Side-chain substitutions in a minibinder against UreE

The target is UreE, a urease accessory protein from an unclassified Oleiphilus; the sequence used may represent a single domain.

Target sequence: MLKVDKKHHHHGELTREITHTVVLDYDQRSKGRLKAVTTAGQDIGLFLERGKALRNGDILETKDGELVLVQSAKENLIEGSCDDWLVFSKCCYHLGNRHVPIQIDKLSLRMRPDYILEEMMQQLGLSTKTVEAGFDPESGAYAGGHHHHH

Starting sequence of the 73-residue binder: DEDEFFDDFTEEDLYRGIPYGDPEERARRIRERAKELIKKIAELLINMPMDSPSAQRRWFRLRRFMRRLQALL

Predicted complex (target, then binder):
């Protein structure tokens, strides 16, 4: 079983090859401890720091020094969109205020399926549809777990 | 805030006035009622403040009822 206890630190291009790939959905990437299977069929154990969700493209390092690529699994999502920044902003506010994980793009957002929240988006003025895609929602004020100090 | 002690919606809202006759017709009417309630809840969410602990608790109660409605559809 591959064992991973840290993210690989790099400041540019990798100096070693990626030798494993693991495909994980959003719930799996949000766990600090997880057993999974690589794309090659190998068992992998993740034992990572809590409070830091993995994102698509993250590079992990096994205890033996091998590199593992994290990819987001495709999931059924609701995509809401419109052509008005005020409408879009109000929608993001209502969803964010209720702690709904959302992935934000230009005049477009994605969330996990919810009939009532989809109806709320439509009443606010968004068009909605189902999509199948990787889900990498906003992680809050400090992506990656950094804190500001004064 | 008296809102804190009462649910906005209950099982009564789903079943009120729907006869027990034909099971298929009853199920159809309950699903129609659920769709109506989804629209009412969505409107409530848009107008509902979220700026206090009691508002947060109201939201959690609404979420439970929302999951009930989704299960019917």

The site comprises the target's helical residues Asn97, Arg98 and much of Tyr115 to Leu124, with the loop residues His99 and Asp114. The binder faces it with its second and third helices. Residues numbered up to 73 below are the binder's, and higher numbers are the target's. All structures and effects on binding are computed, not measured. Each mutant is made from, and compared with, the best design so far, termed the incumbent.

1. Ala42Lys replaces a small residue in the binder's second helix that lies against target Glu119 and Met120. The mutant is predicted to bind far more weakly than the incumbent. No reliable complex emerges, which suggests that a long, charged side chain cannot fit here, even beside a glutamate.

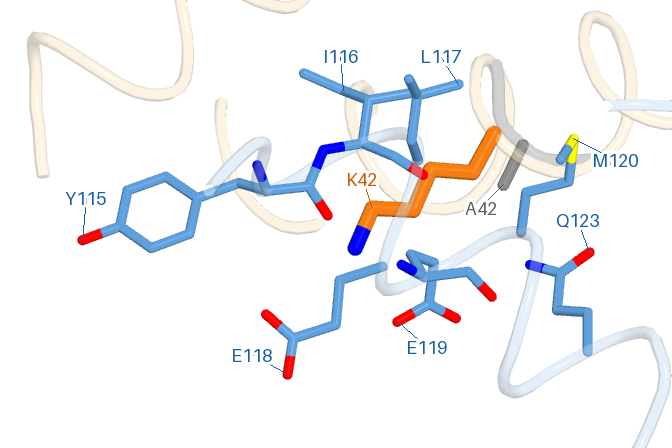
Ala42Lys is overlaid on the earlier pose near target Glu119, Met120 and Gln123, with the old side chain gray, the new one orange and target residues blue. Dashes in these pictures mark polar contacts in a single prediction; the description keeps to bonds found in a majority of the models.

2. Arg63Lys alters a third-helix residue with no persistent target contact. The prediction is that this mutant binds about as strongly as the incumbent, which is retained. Lysine also makes no lasting contact, and it preserves the positive charge.

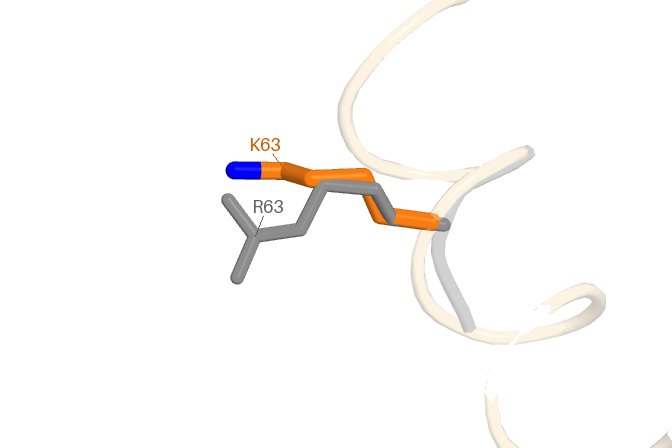
Arg63Lys is shown with no target residue close enough to be drawn.

3. Ala42Val adds a branch to the side chain facing target Glu119 and Met120. Following this substitution, the modelled complex is less stable. Valine keeps both contacts and reaches Gln123, but binder Ile38, Ile41 and Leu45 lose their packing against Glu119, Ile116 and Arg98, respectively. Even modest bulk appears to hold the helix away from the target.

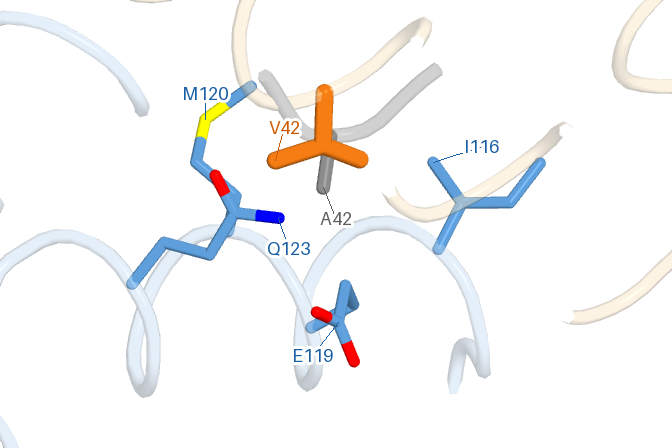
Ala42Val is shown with target Ile116, Glu119, Met120 and Gln123.

4. Leu45Tyr changes a second-helix residue that rests on target Arg98 and Met120 and hydrogen-bonds to Arg98 through its backbone. The mutant is expected to show much weaker binding. It cannot be placed with confidence, perhaps because a rigid, hydroxyl-bearing ring does not fit the space that leucine fills.

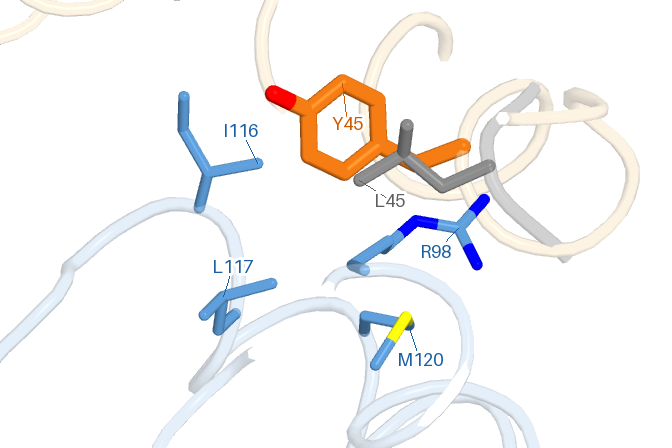
Leu45Tyr is shown with target Arg98, Ile116, Leu117 and Met120.

5. Gln56Tyr concerns a third-helix residue that makes no regular contact with the target. In the prediction, this mutant binds more strongly and becomes the incumbent. Tyrosine hydrogen-bonds to both the backbone and side chain of target Asn97, while binder Gln70 gains a hydrogen bond to the Tyr115 backbone. The aromatic side chain probably extends the interface across a gap that glutamine leaves open.

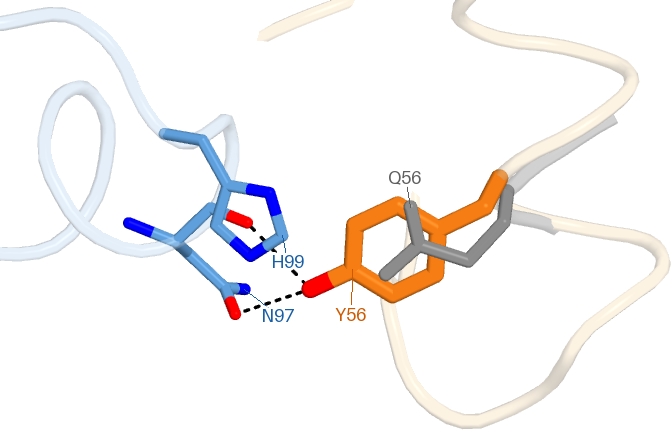
Gln56Tyr is shown with target Asn97 and His99.

6. Trp59Tyr shrinks the third-helix ring that lies against target Arg98. After this change, the computed complex is less stable. Tyrosine still meets Arg98, but binder Tyr56 loses its bond to the Asn97 side chain, Met66 leaves Leu117, and Gln70 loses its bond to Tyr115. The broader indole may be needed to seat the whole helix.

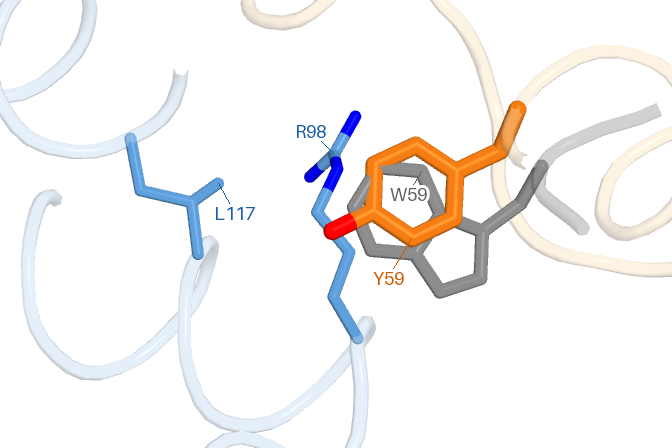
Trp59Tyr is shown with target Arg98 and Leu117.

7. Trp59Lys exchanges the same ring, on target Arg98, for a cationic chain. The mutant is predicted to show far weaker binding. Lysine finds no steady partner, binder Met50 leaves Arg98, and Tyr56 loses both bonds to Asn97, although Gln70 gains one to Asp114. Loss of the flat surface is a likely cause, perhaps compounded by repulsion from the arginine.

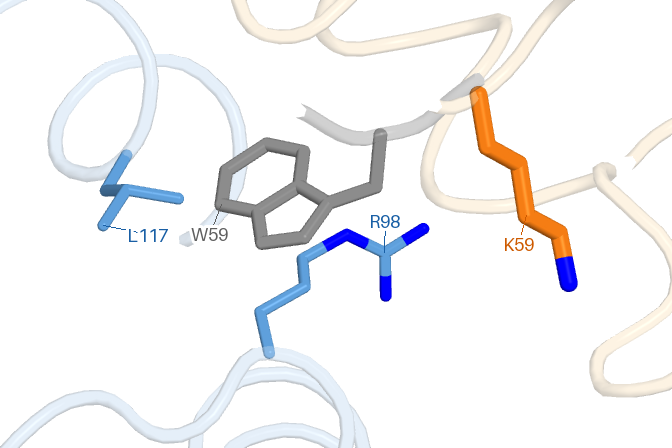
Trp59Lys is shown with target Arg98 and Leu117.

8. Arg63Gly removes a side chain that has no consistent target contact. As modelled, the mutant binds less strongly. The binder adopts a different pose, in which the Gly63 backbone hydrogen-bonds to target Asn97. The lost contacts of arginine cannot explain this, as it had none; loss of charge or glycine's poor helix propensity may contribute.

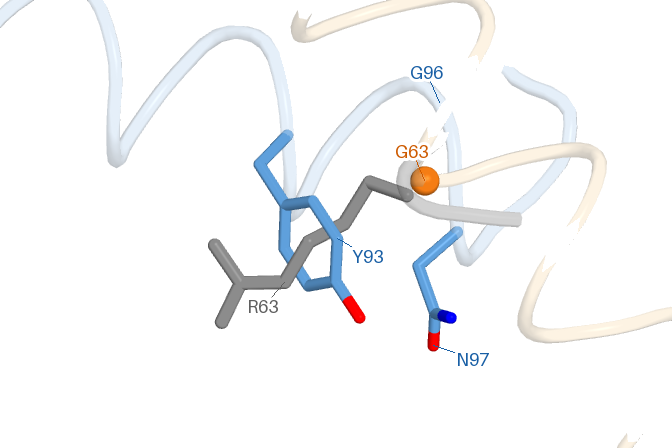
Arg63Gly is shown with target Tyr93, Gly96 and Asn97, with the old binder overlaid on the new pose.

9. Leu45Val shortens the side chain that meets target Arg98 and Met120. The resulting complex is modelled as far less stable. Valine keeps the Arg98 contacts but misses Met120. Binder Ile38 leaves Ile116, Met66 shifts from Leu117 to Tyr115, and Gln70 loses its bond to Tyr115, while Trp59 gains Ile116 and Leu117. Taken with the tyrosine mutant, this suggests a close requirement for leucine's size and shape.

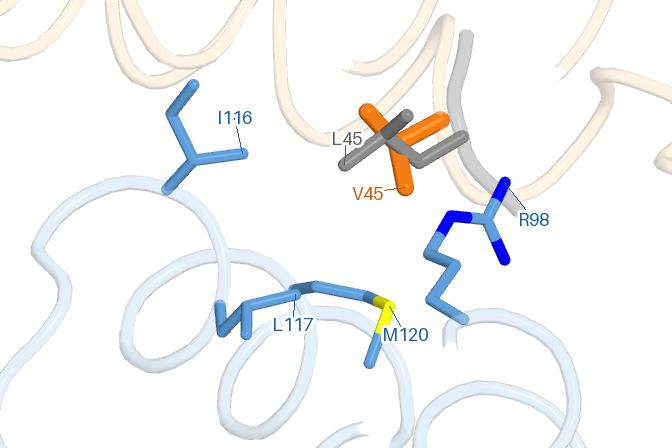
Leu45Val is shown with target Arg98, Ile116, Leu117 and Met120.

10. Met66Ser puts a small polar residue where the third helix rests on target Ile116 and Leu117. Stronger binding is expected, and this mutant, which retains Tyr56, becomes the incumbent. Serine touches only Ile116, but binder Trp59 now reaches Ile116 and Leu117, and Tyr56 meets His99. Lost are the packing of Lys39 on Glu119 and the bonds from Tyr56 to the Asn97 side chain and from Gln70 to Tyr115. Removing bulk plausibly lets the helix settle, with tryptophan covering the hydrophobic patch.

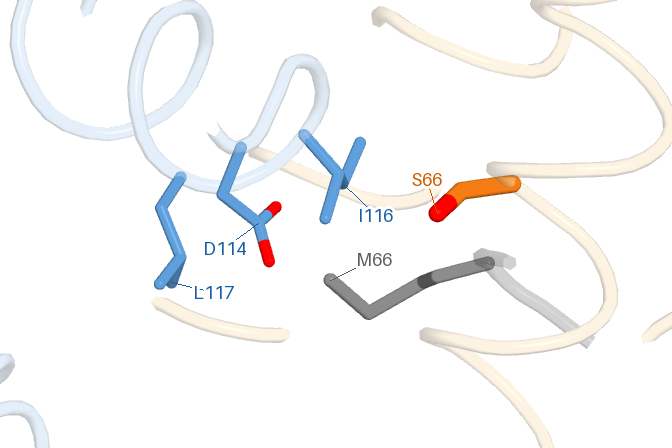
Met66Ser is shown with target Asp114, Ile116 and Leu117.

11. Trp59Met replaces the ring that now spans target Arg98, Ile116 and Leu117. The mutant seems, by computation, to bind far less strongly. No dependable pose is found. Hydrophobicity alone appears insufficient; as with tyrosine and lysine, the side chain lacks the breadth of the indole.

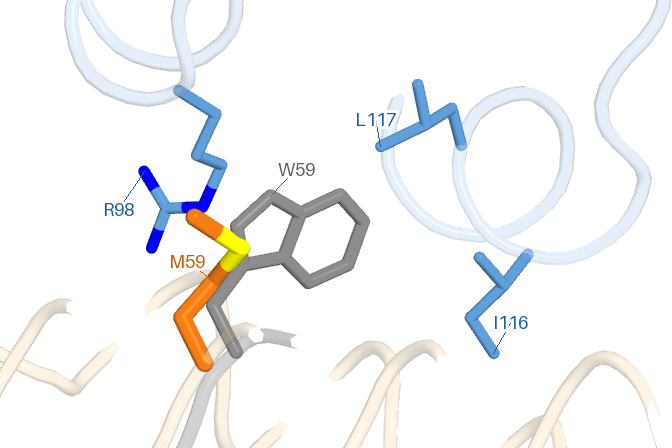
Trp59Met is shown with target Arg98, Ile116 and Leu117.

12. Ile41Leu moves the branch point of a second-helix side chain that touches target Ile116. Following this substitution, the predicted complex is far less stable. Its geometry is too uncertain to assign contacts, so the cause is unresolved, although the fit at the interface or within the binder may depend on isoleucine's shape.

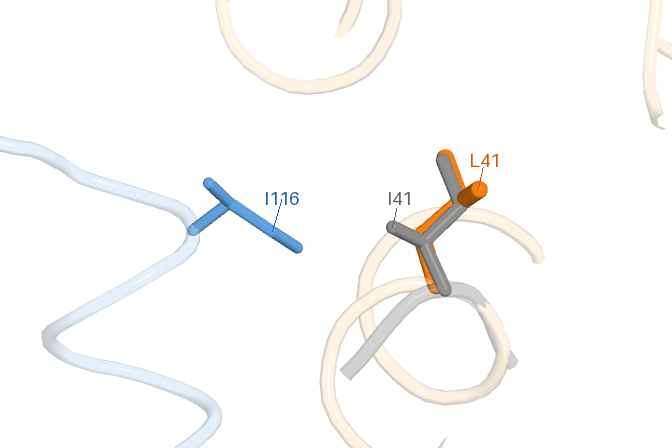
Ile41Leu is overlaid on the earlier pose beside target Ile116.

13. Tyr56Glu replaces the ring that hydrogen-bonds to the target's Asn97 backbone and lies against His99. The mutant is expected to show weaker binding. Glutamate hydrogen-bonds to His99 instead, and two salt bridges of the incumbent disappear: binder Lys39 to Glu119, which reverts to simple packing, and binder Arg67 to Asp114. A polar bond seems a poor replacement for aromatic packing here.

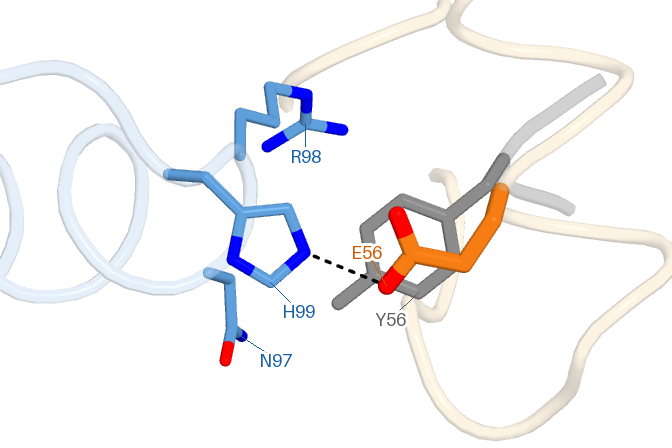
Tyr56Glu is shown with target Asn97, Arg98 and His99.

14. Met50Ser alters the binder's interhelical loop where it lies over target Asn97 and Arg98. This mutant is predicted to bind much less strongly. Serine hydrogen-bonds to Tyr93 and Asn97, but binder Tyr56 loses its bond to Asn97, Trp59 leaves Ile116, and the Lys39 salt bridge gives way to packing. The new bonds probably cannot make up for methionine's long nonpolar surface.

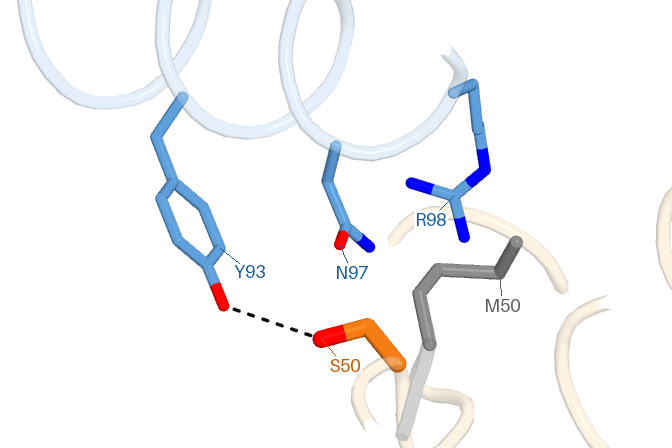
Met50Ser is shown with target Tyr93, Asn97 and Arg98.

15. Arg63Leu removes an arginine that, in the present incumbent, forms a salt bridge with target Asp114. The computed complex becomes less stable. Leucine only grazes Asp114, binder Tyr56 leaves His99, Trp59 leaves Ile116, and the Lys39 salt bridge breaks. Since lysine was tolerated earlier and glycine was not, positive charge is probably what this position contributes.

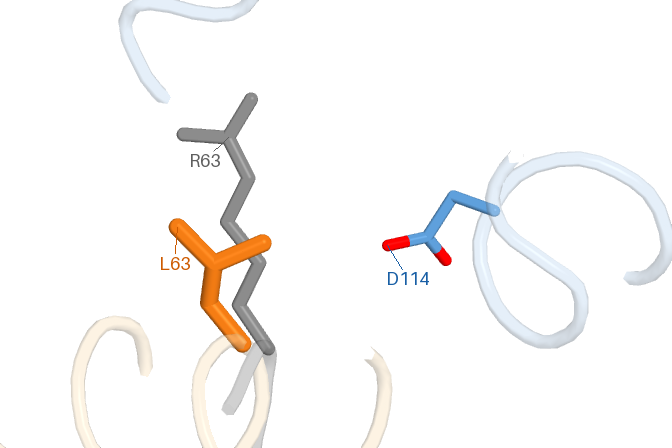
Arg63Leu is shown with target Asp114, with the old binder overlaid on the new pose.

16. Tyr56Phe deletes the hydroxyl from the residue that bonds to the target's Asn97 backbone and rests on His99. Binding is expected to be on par with the incumbent, which stays. Phenylalanine forgoes the hydrogen bond but packs against Arg98 and His99, implying that the ring matters more than the hydroxyl.

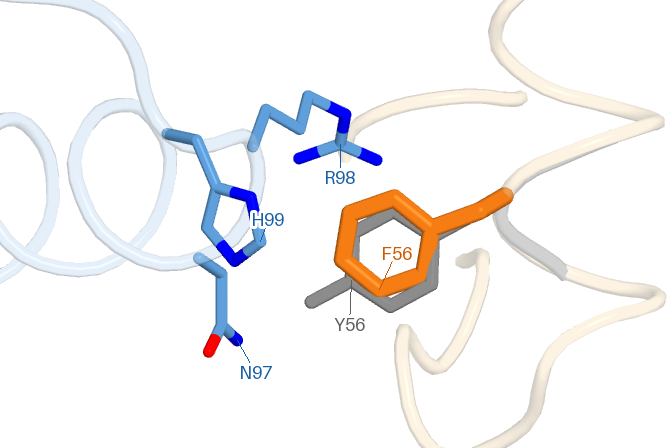
Tyr56Phe is shown with target Asn97, Arg98 and His99.

17. Ile38Met lengthens a second-helix side chain that contacts target Tyr115 and Glu119. The mutant is predicted to bind about as strongly, and the incumbent is kept. Methionine retains Tyr115 and trades Glu119 for Ile116, so this position appears to accept more than one nonpolar shape.

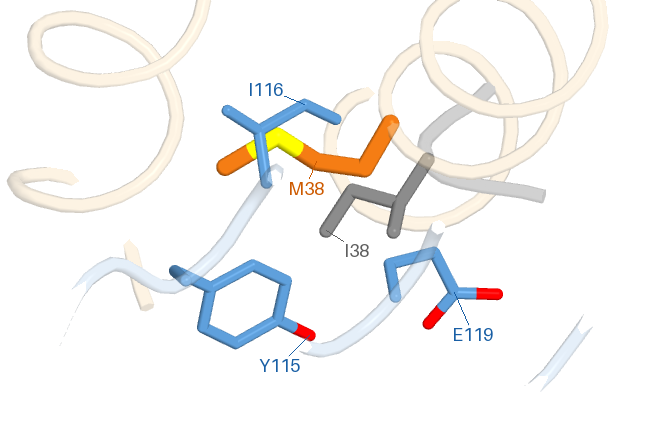
Ile38Met is shown with target Tyr115, Ile116 and Glu119.

The best design overall is Gln56Tyr/Met66Ser, which has a confidently modelled interface and is predicted to bind far better than the starting design.

Final sequence: DEDEFFDDFTEEDLYRGIPYGDPEERARRIRERAKELIKKIAELLINMPMDSPSAYRRWFRLRRFSRRLQALL

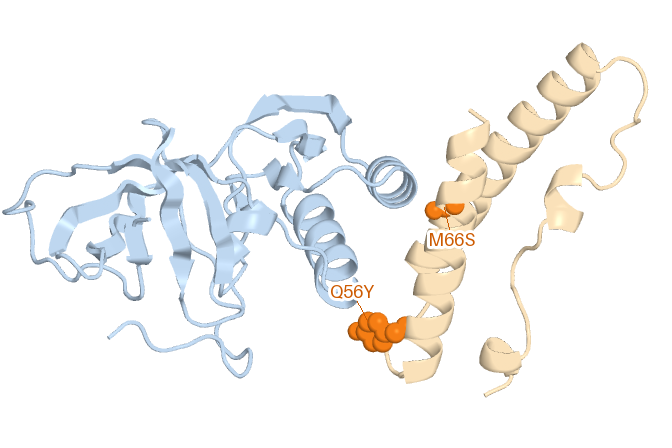
The final complex is shown with the target pale blue, the binder pale orange and the Tyr56 and Ser66 side chains as orange spheres.

The predictions favor a closely fitted nonpolar core over the target's Arg98, Ile116, Leu117 and Met120. On the binder's second helix, this means isoleucine at 41, a side chain as small as alanine at 42 and leucine at 45, while 38 accepts isoleucine or methionine. The loop needs the nonpolar reach of Met50. On the third helix, they favor tryptophan at 59, a small residue such as serine at 66, an aromatic ring at 56 beside target His99, and a positive charge at 63 near target Asp114. Binder Lys39 and Arg67 add salt bridges to Glu119 and Asp114, and Ile46, Gln70 and Leu73 add packing, though none of these was varied.

The same predictions argue against added bulk at 42, reshaping at 41 or 45, smaller residues at 59 and loss of the charge at 63. They also disfavor trading the packing at 50 or 56 for short polar side chains, even when these form new hydrogen bonds.